# Binding an exposed strand on a bacterial phosphoribosyltransferase domain

The binder covers a largely hydrophobic strand, its flanking loops and a neighbouring helix face on the target, a bacterial phosphoribosyltransferase domain-containing protein. Leucines and prolines make up much of this surface, with charged residues around them. The binder is a 75-residue miniprotein.

Target sequence: MTAYHADSSELSDKEILTWNDFAVMSRELAQEIADSGFNPEVLIGVARGGMIPAGALTYSLGVKLTDAINVEFYTDVEATLPDPVLLAPMLDIDSIRGKRVLVVDDVVDSGRTLALVLELLTKFGAEVRSAVIYEKPTTSVKPDFVWKSTSKWIVFPWSAQPPVAPDK

Starting binder sequence: SKNKRKERLAVVFKLGGLTYIFYAVIIIDDDGNFDYDLKYIEDDDNDEDDVELFFEEAKEAVDEWVRELIEAENQ

Predicted structure:
Amino acid sequence: MTAYHADSSELSDKEILTWNDFAVMSRELAQEIADSGFNPEVLIGVARGGMIPAGALTYSLGVKLTDAINVEFYTDVEATLPDPVLLAPMLDIDSIRGKRVLVVDDVVDSGRTLALVLELLTKFGAEVRSAVIYEKPTTSVKPDFVWKSTSKWIVFPWSAQPPVAPDK
Amino acid sequence: SKNKRKERLAVVFKLGGLTYIFYAVIIIDDDGNFDYDLKYIEDDDNDEDDVELFFEEAKEAVDEWVRELIEAENQ
Repeated sequence: MTAYHADSSELSDKEILTWNDFAVMSRELAQEIADSGFNPEVLIGVARGGMIPAGALTYSLGVKLTDAINVEFYTDVEATLPDPVLLAPMLDIDSIRGKRVLVVDDVVDSGRTLALVLELLTKFGAEVRSAVIYEKPTTSVKPDFVWKSTSKWIVFPWSAQPPVAPDK
Repeated sequence: SKNKRKERLAVVFKLGGLTYIFYAVIIIDDDGNFDYDLKYIEDDDNDEDDVELFFEEAKEAVDEWVRELIEAENQ
């Protein structure tokens, strides 16, 4: 048996994205978007994990108008009506009407959140595309731009360590 | 001077394959009082009776969301 030694990421059932991998990924994904000719005018990151690649992409693509969107699921166990989904903060809808909007997330798994965001922005009058770092085979929504497809559990560099605490 | 701020919120209900979208522009003053316009985003496929019911539910969702926002800021 050859003494092949891999770091811990190569020996696990996990897909590990390091900060160095992120740097390569962000340029490659930006190039894919640029090559498509879509030329987005607005980038919107799906919080929280989508904000980080959106932040990198806004610089790489030269897109100055950026925002974030949180999706909150409200649950009311006594409801005779469906529970609402809340999206905030919302852009001024006049600022995106008629614009090319790129929605950015870190991973699409089932695709339900991404689908809702795309539907909403389309109804506000935007031309929408989506970009993700990872797609899973289980997704019901096919992103327009994908860096990598994986079925593994993903470890992102921004969530690999616990929150910091005050020191000194 | 301007001592008011705007917040924006979408409230979305799904029923029977249909999507009901409401959009609020909320004005909050320095004392924590707020008021808002709530608009239904027109979709001719939607049931008008359900729109009316979801509009009332959307008001409650906006009120609660704003109160929670203001409360978090004052802690």

All structures and outcomes here come from computed predictions of how the two chains fit together, not from measurements. Each design changes the current lead, the best binder so far, and is compared with it. The starting binder is the first lead.

## 1. A10Q

Binder Ala10 lies in the first strand. What does the longer, polar side chain of A10Q do?

Result: Predicted affinity falls. Ala10 makes a backbone hydrogen bond with target Leu87, whereas the glutamine design cannot be placed reliably on the target. Glutamine may be too large or too polar for these hydrophobic surroundings.

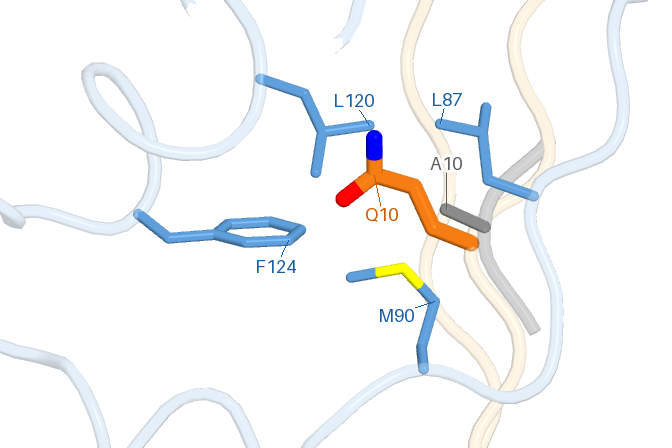
A10Q laid onto the earlier pose, with the old side chain gray, the new one orange, and target Leu87, Met90, Leu120 and Phe124 blue. Each close-up shows one of several predicted models, with close polar atoms joined by dashes; the discussion ignores those that don't recur across predictions.

## 2. A61S

A61S adds a hydroxyl to a small residue in the binder's first helix. How does the design fare?

Result: Predicted affinity rises sharply, and this design becomes the current lead. Alanine only grazes target Leu86, and serine only grazes Pro84 and Leu86, so the local contacts do not explain the gain. Elsewhere, binder Arg8, Val12 and Lys14 gain packing against target Leu91, Leu87 and Leu116, respectively, while Arg8 loses its salt bridge to target Asp92. The first strand may be settling more closely against the target.

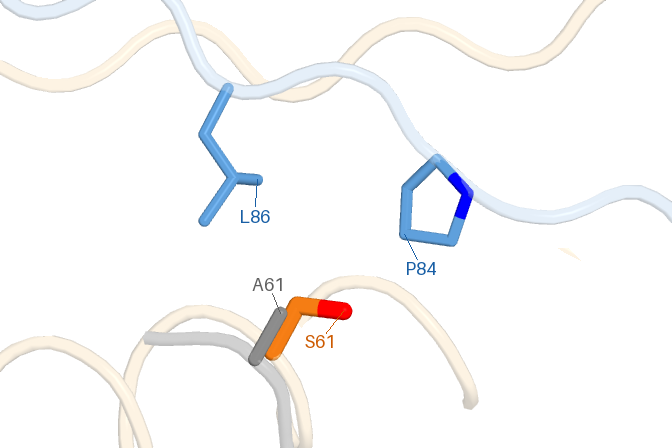
A61S beside target Pro84 and Leu86.

## 3. E57D

In the same helix, E57D keeps the negative charge and shortens the side chain. What follows?

Result: Predicted affinity falls steeply. Binder Glu57 rests against target Leu81, which aspartate hardly reaches, and a salt bridge between binder Lys39 and target Asp94 also disappears. Glutamate's extra methylene probably supplies useful nonpolar contact with the leucine.

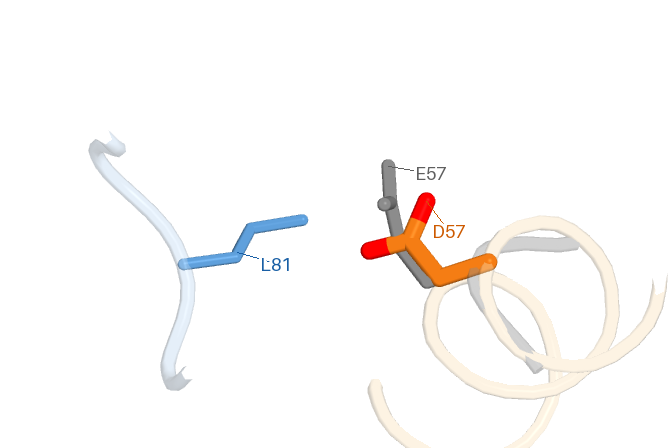
E57D beside target Leu81.

## 4. V12Q

What happens when V12Q puts an amide side chain in the binder's first strand?

Result: There is a large fall in predicted affinity. Binder Val12 pairs its backbone with target Val85 and sets its side chain against Leu87. With glutamine, no dependable binding arrangement emerges. Valine's compact, branched shape likely suits both the strand and its leucine neighbour.

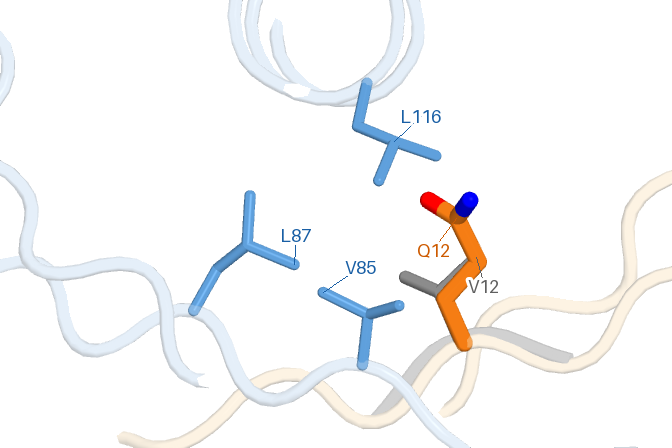
V12Q overlaid on the earlier pose, with target Val85, Leu87 and Leu116.

## 5. L9E

L9E exchanges a first-strand leucine for an acid. Which way does the prediction move?

Result: Predicted affinity falls far below that of the current lead. Binder Leu9 covers target Ala88, and the complex becomes uncertain with glutamate. A carboxylate is costly to remove from water, and an alanine methyl group presumably offers little in return.

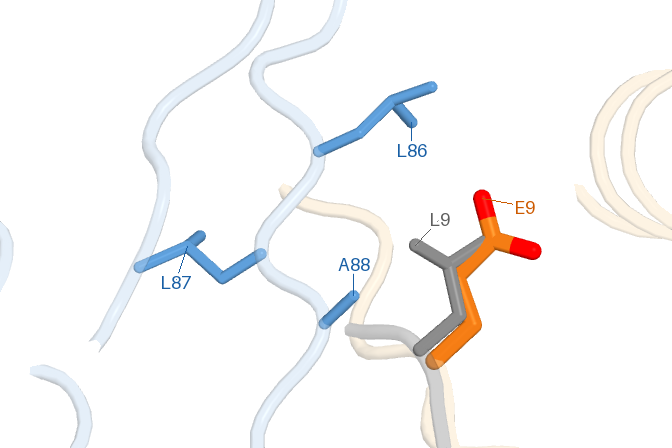
L9E near target Leu86, Leu87 and Ala88.

## 6. Y23N

In the binder's second strand, Y23N replaces an aromatic ring with a short amide. What is the effect?

Result: Predicted affinity falls sharply. Binder Tyr23 hydrogen-bonds to target Asp92 and the backbone of Ile93 while lying against Ile93 and Phe124. The asparagine design has no trustworthy placement. Asparagine can form hydrogen bonds, but probably lacks the reach and nonpolar surface to do both jobs.

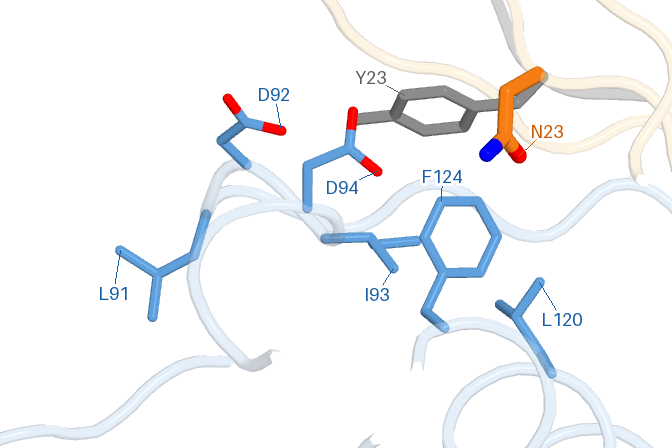
Y23N overlaid on the earlier pose, with target residues including Asp92, Ile93 and Phe124.

## 7. L53V

How does L53V, a swap between hydrophobic residues in the binder's first helix, compare with the current lead?

Result: Predicted affinity falls. Binder Leu53 packs against target Leu81, while the shorter valine merely brushes it. Binder Glu68 also ends up near target Glu72, bringing like charges together. Either effect could contribute, as could valine's weaker preference for helices.

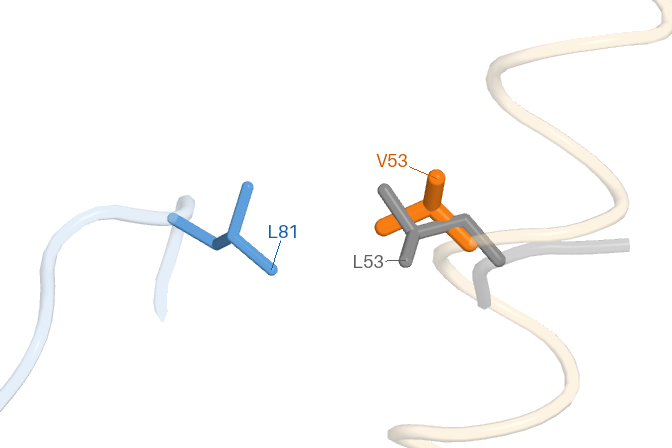
L53V beside target Leu81.

## 8. V12W

V12W places a large aromatic side chain in the first strand. How does the binder respond?

Result: Its predicted affinity falls a long way. Valine's backbone bond to target Val85 and contact with Leu87 give way to an uncertain complex. Since tryptophan fares poorly as well as glutamine, size or shape seems to matter beyond polarity.

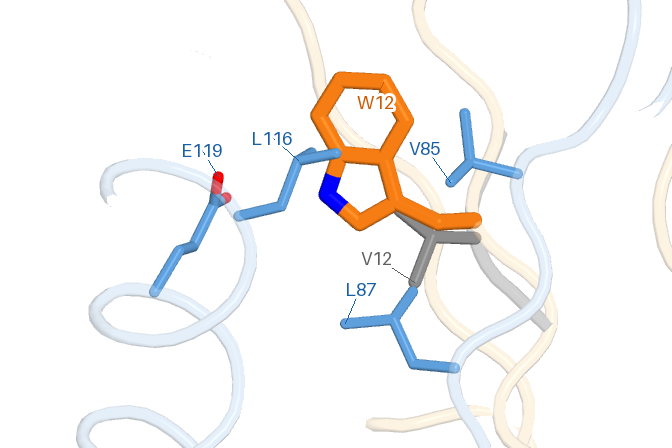
V12W with target Val85, Leu87, Leu116 and Glu119.

## 9. R8N

Binder Arg8 sits early in the first strand. What comes of making it shorter and neutral with R8N?

Result: Predicted affinity falls steeply. Arginine lies along target Pro89, Leu91 and Asp92 and hydrogen-bonds to the Met90 backbone. Asparagine bonds to the backbones of Met90 and Leu91 but loses the packing. Binder Lys6 gains a salt bridge to target Asp92, while binder Tyr23 loses its bond to target Ile93 and binder Lys39 its bridge to target Asp94. The new polar contacts apparently cannot make up for these losses.

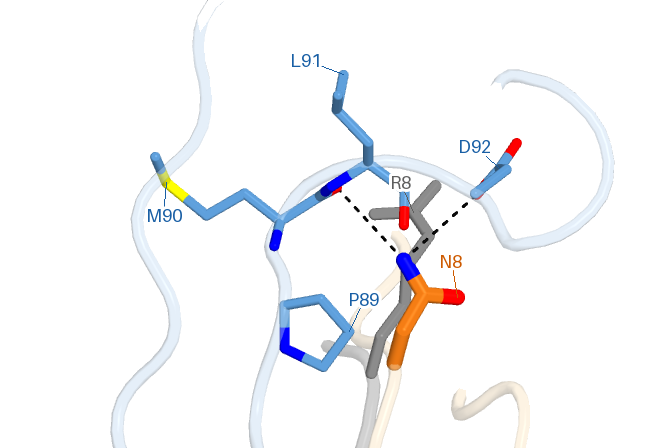
R8N with target Pro89, Met90, Leu91 and Asp92.

## 10. F54W

F54W enlarges an aromatic residue in the binder's first helix. Does predicted affinity rise or fall?

Result: It falls by a wide margin. Binder Phe54 sits against target Pro82, a commonly favorable pairing of rings, and the tryptophan design cannot be positioned with confidence. The larger ring may not fit the same space.

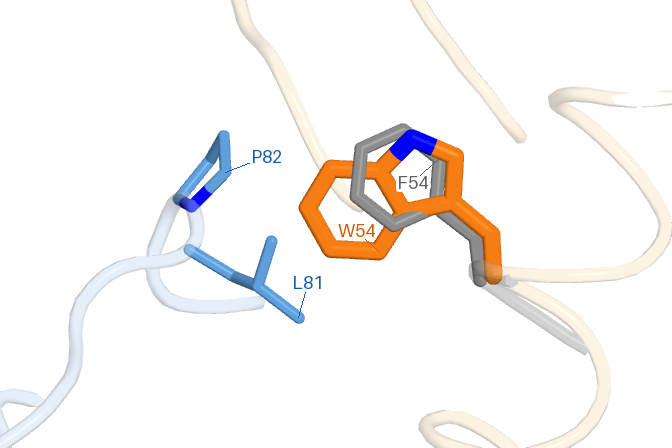
F54W overlaid on the earlier pose, with target Leu81 and Pro82.

## 11. R8F

What happens when R8F trades the first-strand arginine for a nonpolar ring?

Result: Predicted affinity falls. Phenylalanine keeps contact with target Pro89 but meets Ile93 and Phe124 instead of Leu91 and Asp92, and the hydrogen bond to Met90 is gone. Binder Leu9 and Ile21 lose their packing against target Ala88 and Leu120, and binder Tyr23 loses its bond to the target Ile93 backbone. The ring seems to reach a hydrophobic patch at its neighbours' expense.

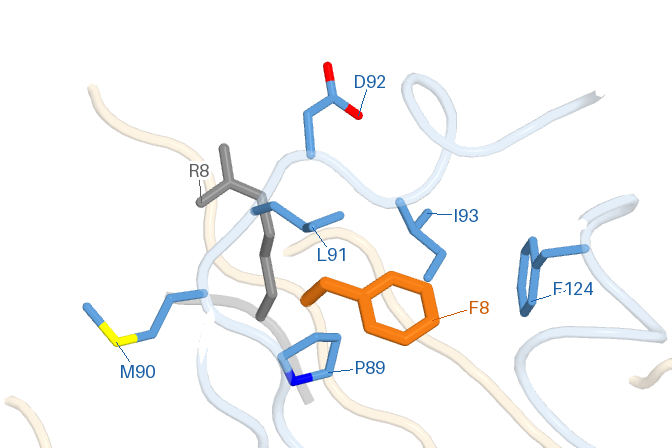
R8F with target Pro89 through Ile93 and Phe124.

## 12. Y23E

Y23E puts a negative charge in the binder's second strand. How does this design compare?

Result: A large fall in predicted affinity follows. Tyrosine provides hydrogen bonds to target Asp92 and Ile93 and ring contact with Ile93 and Phe124, whereas glutamate leaves the binding mode unresolved. As with asparagine, losing the ring is a plausible cause, and repulsion from Asp92 may add to it.

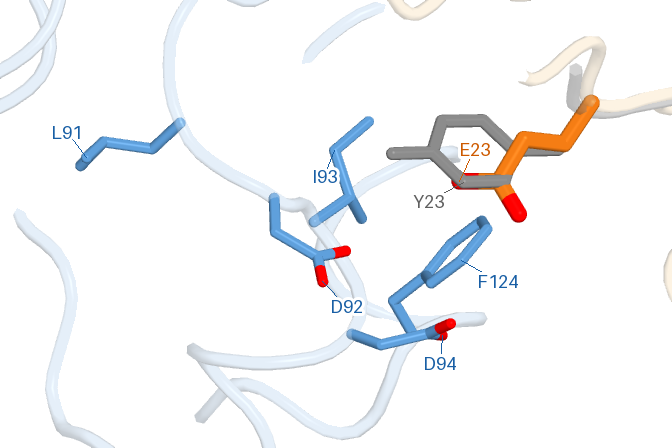
Y23E overlaid on the earlier pose, with target Leu91 through Asp94 and Phe124.

## 13. R8Y

R8Y gives binder position 8 a ring bearing a hydroxyl. What is the outcome?

Result: Predicted affinity rises, and this design, which retains A61S, becomes the current lead. Tyrosine preserves arginine's packing against target Pro89, Leu91 and Asp92, and packs against Met90 in place of the hydrogen bond there. It offers more surface than asparagine, and its polar tip may keep it along this loop, away from the patch that phenylalanine occupies. No hydrogen bond from the hydroxyl is seen, so that role is an inference.

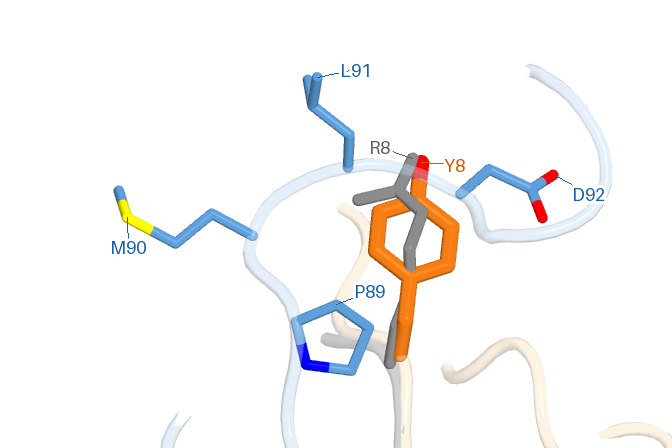
R8Y with target Pro89, Met90, Leu91 and Asp92.

## 14. K14P

Further along the binder's first strand, K14P replaces lysine with proline. What does this change do?

Result: Predicted affinity falls sharply. Binder Lys14 lays its side chain against target Leu116 and forms a salt bridge with Glu119. The proline design yields no reliable complex. Proline has neither the reach nor the charge, and its constrained backbone may also distort the strand.

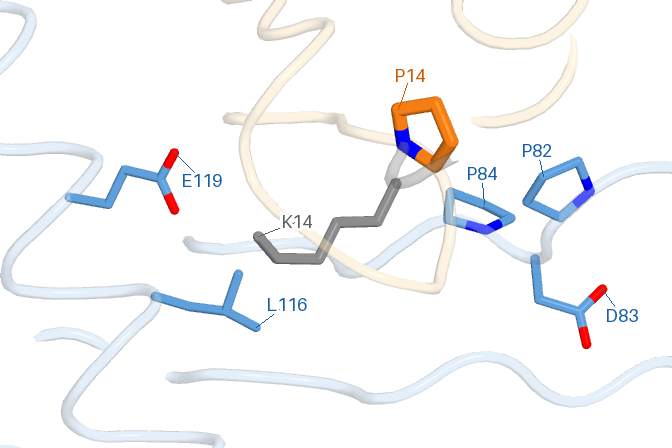
K14P overlaid on the earlier pose, with target Pro82, Asp83, Pro84, Leu116 and Glu119.

## 15. E64K

E64K reverses a charge on the binder's first helix. Where does that leave the design?

Result: Predicted affinity falls far below the current lead's. Binder Glu64 has no consistent contact with the target, yet with lysine the binder's placement becomes uncertain. The contacts do not explain this result.

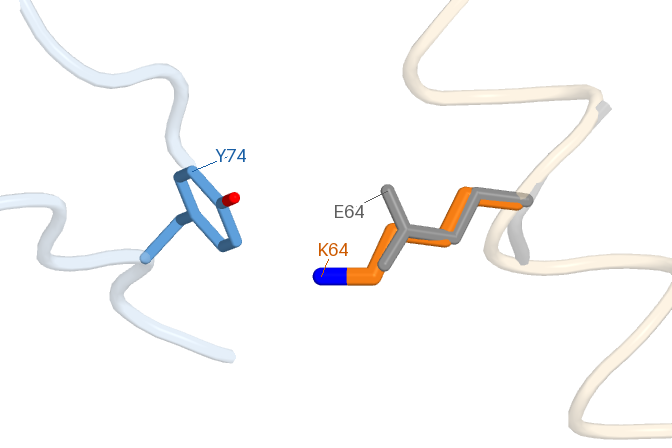
E64K overlaid on the earlier pose, with target Tyr74.

## 16. V12M

How does V12M, which puts a flexible hydrophobic side chain in the first strand, fare?

Result: Predicted affinity falls steeply. Binder Val12 bonds to the target Val85 backbone and contacts Leu87, but methionine gives no convincing bound arrangement. Glutamine, tryptophan and methionine are all longer than valine and lack its beta branch, which suggests a need for a short, strand-favoring residue.

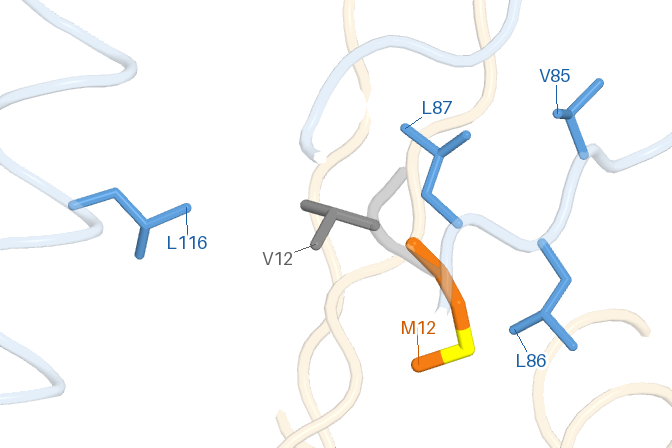
V12M with target Val85, Leu86, Leu87 and Leu116.

## What the target wants from a binder

The best binder is design 13, which carries R8Y+A61S. Its predicted affinity is far above the starting binder's, and its interface is modelled with confidence.

Final binder sequence: SKNKRKEYLAVVFKLGGLTYIFYAVIIIDDDGNFDYDLKYIEDDDNDEDDVELFFEEAKESVDEWVRELIEAENQ

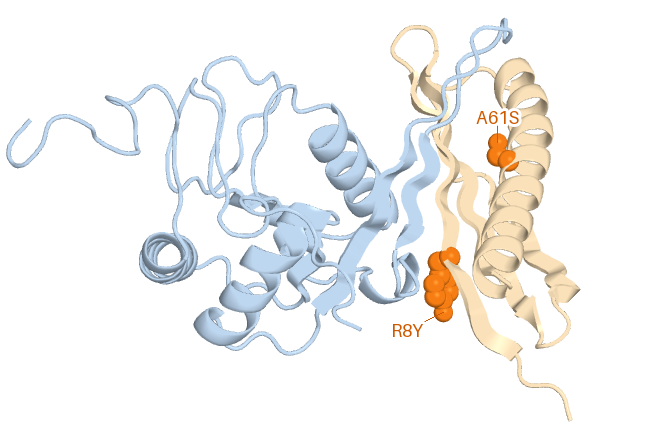
The whole final complex, with the target pale blue, the binder pale orange and the side chains changed by R8Y+A61S as orange spheres.

The predictions favor a binder strand that pairs with the target's, with binder Ala10 and Val12 bonding to the backbones of target Leu87 and Val85. Both positions do best with their compact side chains. Along the same strand, the favored residues are tyrosine at 8 against target Pro89 through Asp92, leucine at 9 over target Ala88, and lysine at 14 reaching target Leu116 and Glu119.

Beside this strand, binder Tyr23 combines ring packing and hydrogen bonding around target Asp92, Ile93 and Phe124. In the binder's helix, Leu53 and Glu57 have the length to reach target Leu81, and Phe54 suits target Pro82. Serine at binder position 61 and glutamate at 64 are also favored, although their direct contacts do not show why.

The predictions argue against longer side chains at binder positions 10 and 12, shorter ones at 23, 53 and 57, and a larger ring at 54. They also disfavor asparagine or phenylalanine at 8, glutamate at 9, proline at 14 and lysine at 64.